Client: The target is a type III secretion protein from the Yersinia pseudotuberculosis complex: GGGSWVCRFYQGKHRGVEVELPHGRCVFGSDPLQSDIVLSDSEIAPVHLVLMVDEEGIRLTDSAEPLLQEGLPVPLGTLLRAGSCLEVGFLLWTFVAVGQPLPETLQVPTQRKEPTDRLPRSR

The starting minibinder is: MEYELEEDGITVRVRLIRKEDGIYELIARVERGGRTKFVLFQVSVDEMSLSEALKEDPEELMDKYKKAQ

Computed backbone of the complex, before any changes:
Amino acid sequence: GGGSWVCRFYQGKHRGVEVELPHGRCVFGSDPLQSDIVLSDSEIAPVHLVLMVDEEGIRLTDSAEPLLQEGLPVPLGTLLRAGSCLEVGFLLWTFVAVGQPLPETLQVPTQRKEPTDRLPRSR
Amino acid sequence: MEYELEEDGITVRVRLIRKEDGIYELIARVERGGRTKFVLFQVSVDEMSLSEALKEDPEELMDKYKKAQ
């Protein structure tokens, strides 16, 4: 390894896969030319999630969908909490320090509003 | 199962994990010039035997990585 952090995917095609994240800019995506962690899943955008990784942590740089940490959207630049439930669209993941156990499951927060009804605020 | 290919300064390490009957996850760690990339995809044995897929995957994986450059 060469990383300080290991992540694990909890949903979709690559459920259960663990990878150590390289330091620096790290892109999760389906486009192999633009991505550092290439996810061959049709529900993953070509550039799905952009992170900045160093020994102090992982910061959100960009994302194709809002990144939800424990069910709440976080702004770009946020230092993500290790072990937290992280969602970007259909991508469900977390990370921990190398050498620490990854959670076996993640508790995905359910809606604060009824998600089956409309959400007209964005229109 | 793991195996390693090395060619033209590119190292590819492949780990195969059984997901369920007939479906395997392939995790390719591709290293070039100190940069590391992980390529994740699934292989179905319904189209070919797992043994045959593994024998042909090294070249296919290298081709996918070369095209991704």

Consultant: All structures and binding outcomes here are predictions, not measurements.

Client: The first mutant is F41->E, on binder strand 4. What does F41 touch, and what happens?

Consultant: Its contacts are unknown, because the starting binder cannot be placed reliably. Predicted affinity is far higher, making this the running best. E41 only grazes target H14 and S40, so contacts hardly explain the gain.

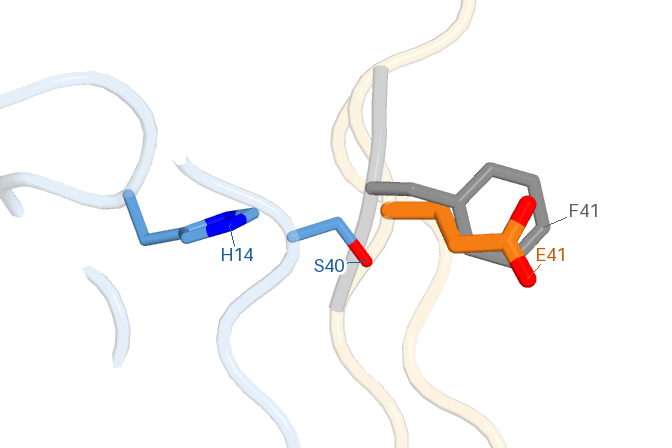
F41->E near target H14 and S40, with the old side chain gray, the new one orange and target residues blue. These views use one predicted model apiece and draw its polar contacts as dashes; a bond that most other predictions lack is treated as absent in the text.

Client: What about reversing the charge beside those two residues with E41->K?

Consultant: That is predicted to be harmful, so E41 stays. Lysine makes the same faint contacts, suggesting that negative charge suits this spot better.

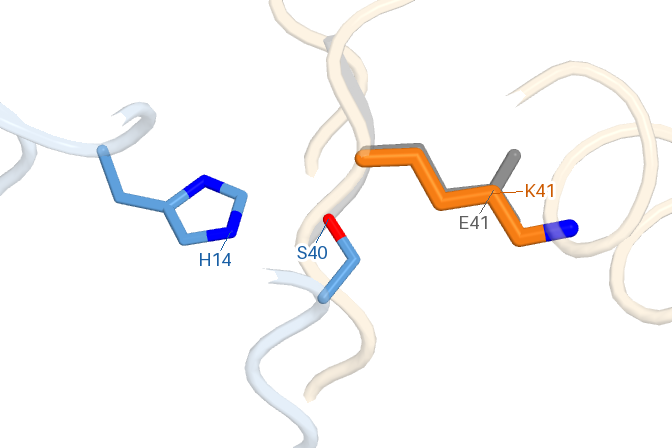
E41->K with target H14 and S40.

Client: And Y65->F/A68->S, in binder helix 2? Y65 has no lasting target contact, while A68 brushes target P32 and L33.

Consultant: This mutant is inferior by the score and is dropped. The contacts are unchanged and offer no explanation.

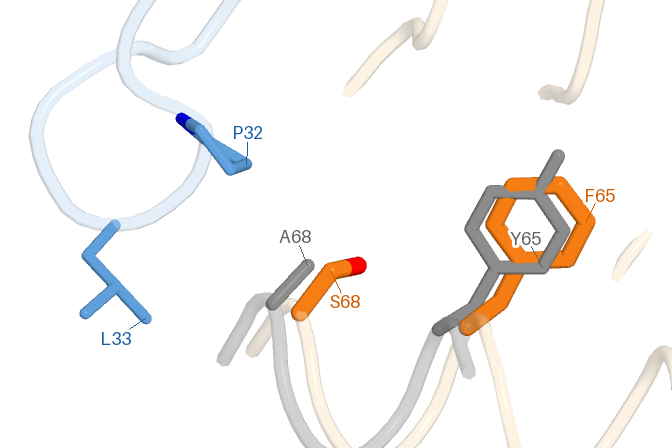
Y65->F/A68->S with target P32 and L33.

Client: Next is K19->Q/E25->S/R29->K. On binder strand 2, K19 hydrogen-bonds to the backbone of target K13 and R15. On strand 3, E25 bonds to target H14 and rests against it and V17, while R29 lacks a steady partner.

Consultant: Together they are predicted to boost binding, giving a new running best. Q19 only skims target R15 and V17, S25 skims K13 and V17, and binder K29 remains uninvolved. Binder L40 also loses a backbone hydrogen bond to target S40. These sparser contacts don't explain the gain, and no single change can be credited.

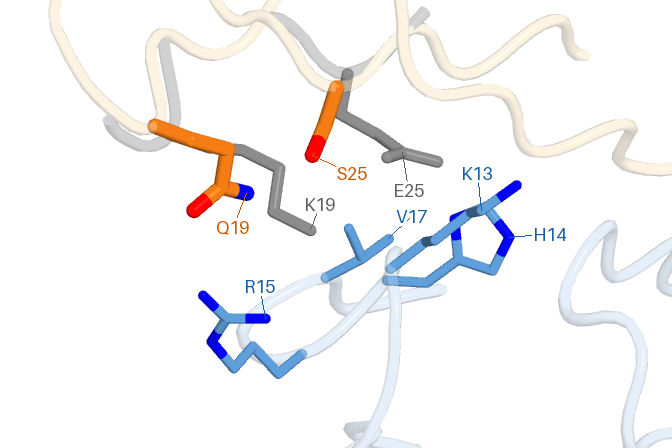
K19->Q/E25->S with target K13, H14, R15 and V17.

Client: How about V14->L/T36->Y? Binder V14, on strand 2, has no stable target contact, and T36, on strand 4, lightly touches target P22 and D36.

Consultant: The pair is superior by the score and is carried forward. L14 stays out of contact, but Y36 lies against target L21 and P22 and hydrogen-bonds to the backbone of E20 and L21. Binder S25 gains a bond to target H14, and binder L40's backbone bonds to target H14 and S40. Tyrosine's reach plausibly helps, though this mutant doesn't isolate it.

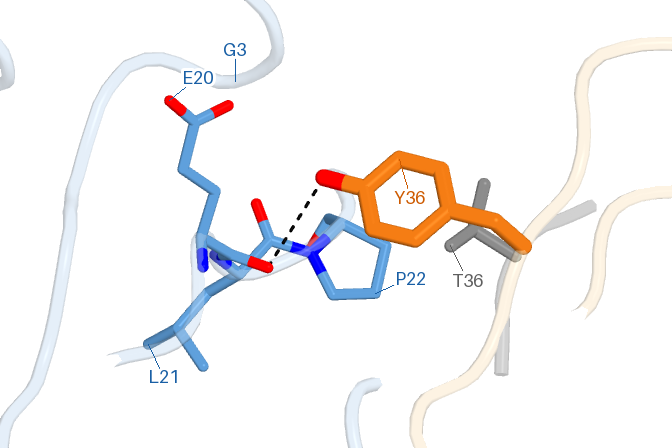
T36->Y with target G3, E20, L21 and P22.

Client: What does L40->W do? This strand 4 leucine nestles against target F9, H14 and V17, and its backbone bonds to H14, V38 and S40.

Consultant: It is predicted to diminish binding sharply, so leucine stays. Tryptophan adds contacts with target K13, L39 and S40 but leaves F9, and binder S25 and Y36 lose hydrogen bonds. The bulky ring probably shifts the binder.

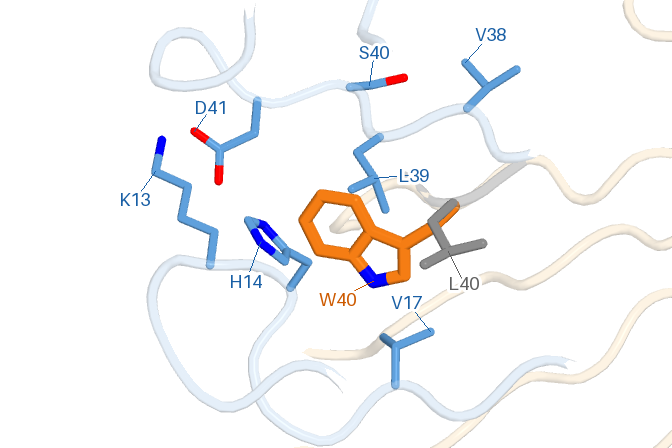
L40->W with target K13, H14, V17, L39 and S40.

Client: And Q19->E/L40->S? It replaces that same leucine and binder Q19, which now hydrogen-bonds to target R15's backbone.

Consultant: Predicted affinity is much lower, and neither change is kept. E19 merely grazes target K13 and R15. The new serine keeps the backbone pairing and bonds to target H14, but loses F9 and V17. Lost hydrophobic packing is a likely cause, though either change could contribute.

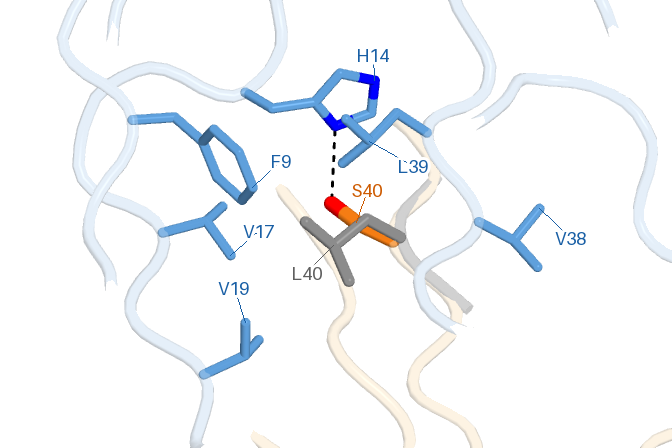
L40->S with target F9, H14, V17 and V38.

Client: What of K67->R, where binder helix 2 brushes target L33?

Consultant: It is predicted to be harmless but no better, so the running best stands. Arginine keeps both the charge and the glancing contact.

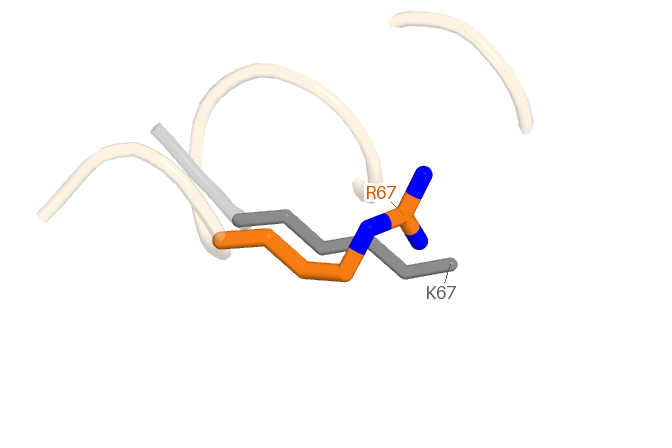
K67->R, with no target residue near enough to draw.

Client: And Y65->F alone, at that helix position without a steady target partner?

Consultant: The two designs are about level by the score, and Y65 stays. Phenylalanine finds no partner either. The earlier loss therefore seems due to A68->S or the combination.

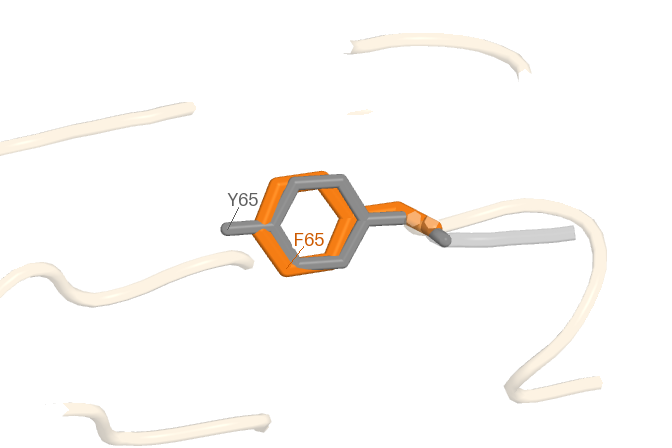
Y65->F, with no target residue near enough to draw.

Client: How does I27->L fare? On binder strand 3, I27 leans on target V17.

Consultant: Predicted affinity is about the same, and I27 is retained. Leucine also meets V17, so either hydrophobic shape apparently serves.

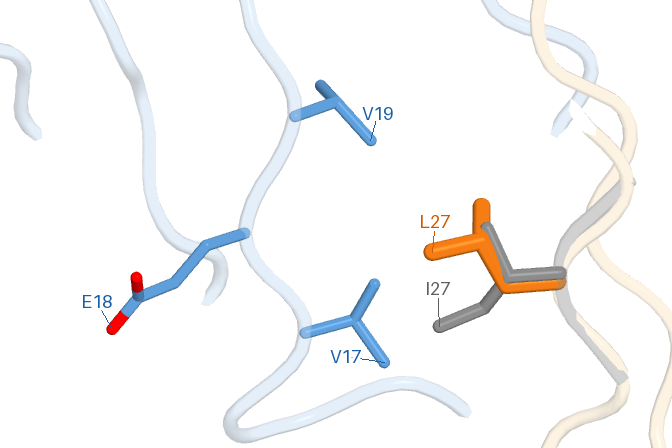
I27->L with target V17, E18 and V19.

Client: Next is F38->P/Q42->R/K67->H. On binder strand 4, F38 contacts target V19 and I37 and pairs backbones with D36 and V38. Binder Q42 rests on target K13, and binder K67 skims target L33.

Consultant: This mutant is far less likely to bind, by the model, and is discarded. No reliable bound arrangement emerges. Proline lacks a backbone NH and may break the strand pairing, but the other changes could share the blame.

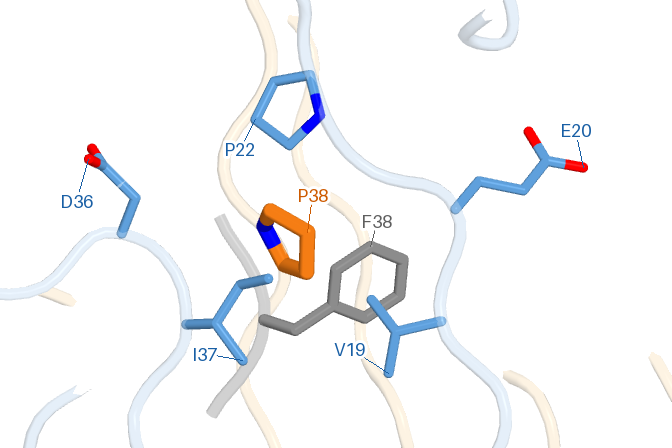
F38->P with target V19, D36 and I37.

Client: What about Q19->D/Y36->L? Binder Q19 bonds to target R15's backbone, and binder Y36 engages target E20, L21 and P22.

Consultant: It is far inferior by the score, so both are dropped. D19 forms a salt bridge with target R15 in place of the backbone bond, while L36 only brushes target P22 and D36. The bridge apparently cannot offset the lost contacts, though the two effects can't be separated.

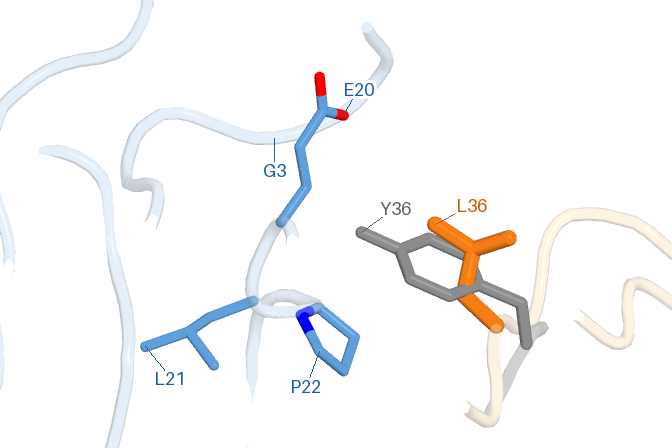
Y36->L with target G3, E20, L21 and P22.

Client: And Q19->W, at that same contact with target R15?

Consultant: That is predicted to be very harmful, and Q19 stays. Tryptophan keeps the backbone bond and adds packing against R15, but binder S25 loses its bond to target H14. Bulk may disturb the neighbors, although the contacts don't fully explain so large a loss.

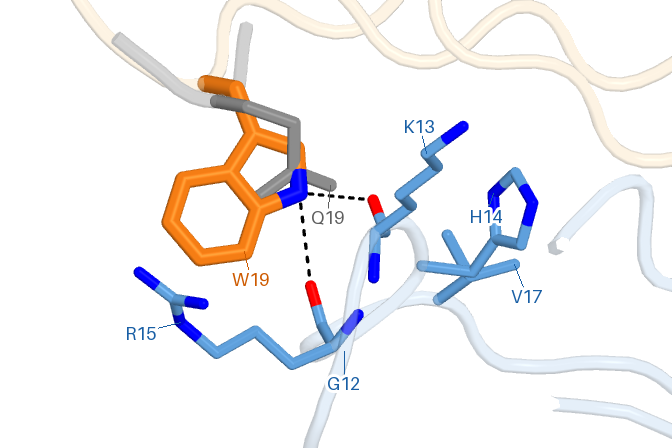
Q19->W with target K13, H14, R15 and V17.

Client: Consider R15->I/K37->R. The binder's own R15, on strand 2, grazes target E18. Its K37, on strand 4, lies against target D36 and bonds to the backbone of P32 and S35.

Consultant: Predicted affinity is lower, leaving the running best unchanged. I15 loses contact, R37 keeps lysine's partners, and binder R35 gains a salt bridge to target D36. However, binder S25 and L40 lose bonds to target H14, and L40 loses its pairing with target S40. Gains at one end of strand 4 may come at the other's expense.

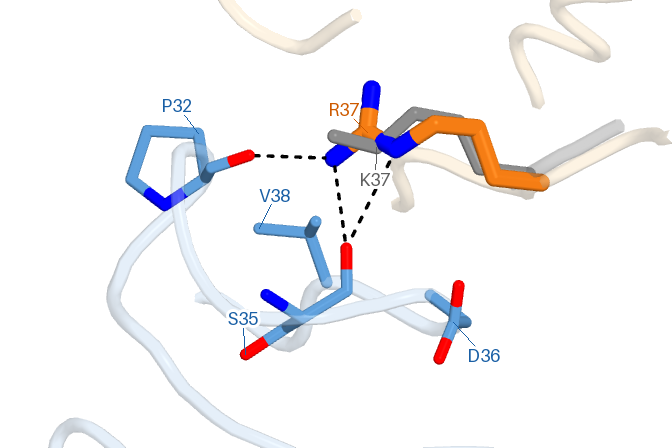
K37->R with target P32, S35, D36 and V38.

Client: What happens with Y36->E, replacing the ring beside target E20, L21 and P22?

Consultant: The mutant is less likely to bind, by the model, so Y36 remains. Glutamate only skims target G1, P22 and D36. Like threonine and leucine, it seems unable to combine packing with hydrogen bonds to the target backbone.

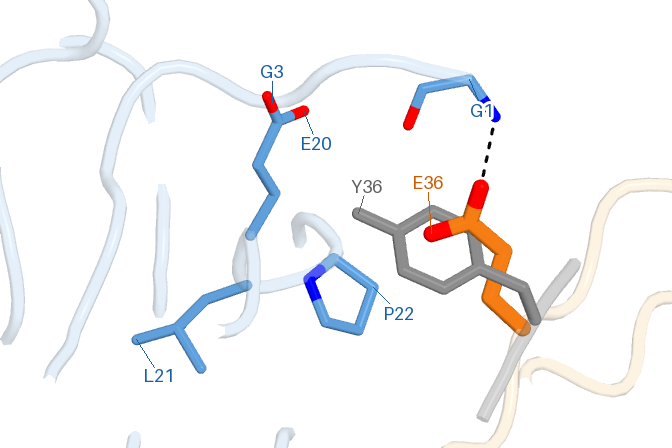
Y36->E with target G1, E20, L21 and P22.

Client: And L40->Y, where leucine meets target F9, H14 and V17?

Consultant: It is predicted to diminish binding greatly and is not kept. The binder can no longer be placed with confidence. As with tryptophan, the ring probably fits this space poorly.

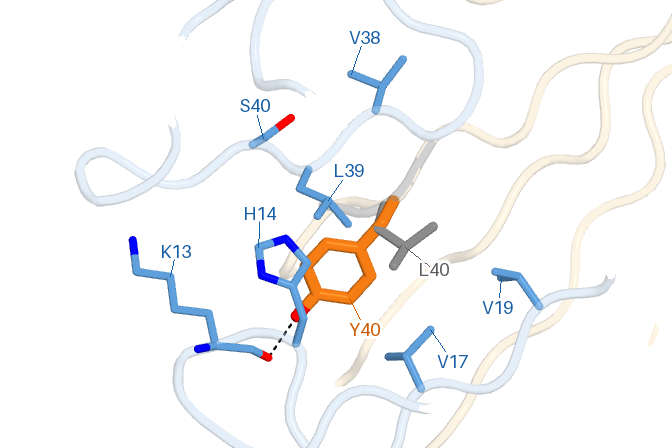
L40->Y with target H14, V17, V38 and S40.

Client: Which design is best overall?

Consultant: The one carrying V14->L/K19->Q/E25->S/R29->K/T36->Y/F41->E, with a confidently modelled interface and far higher predicted affinity than the start: MEYELEEDGITVRLRLIRQEDGIYSLIAKVERGGRYKFVLEQVSVDEMSLSEALKEDPEELMDKYKKAQ

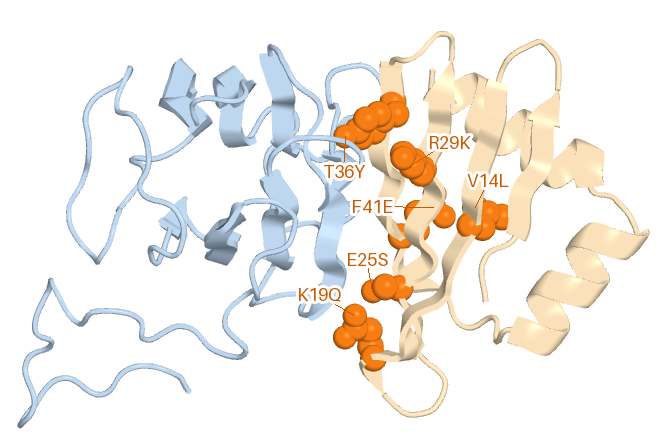
The final complex, with the target pale blue, the binder pale orange and side chains differing from the start as orange spheres.

Client: So what does this target want from a binder?

Consultant: The predictions favor a strand that pairs with the backbone of target D36, V38 and S40. Along it, they favor tyrosine at binder position 36 against target L21 and P22, and leucine at 40 against target F9, H14 and V17. Binder F38 and V39 add hydrophobic packing, K37 bonds to a target loop, and Q42 meets target K13, though none is tested alone. At 41, glutamate is preferred to phenylalanine or lysine.

On neighboring binder strands, hydrophobic I17 and isoleucine or leucine at 27 cover target V17, while neutral, polar Q19 and S25 bond to the target's K13 to R15 loop. The predictions argue against tryptophan or tyrosine at binder position 40, tryptophan at 19 and losing Y36. Less certainly, since they come with other changes, serine at 40, proline at 38 and acids at 19 also look unfavorable.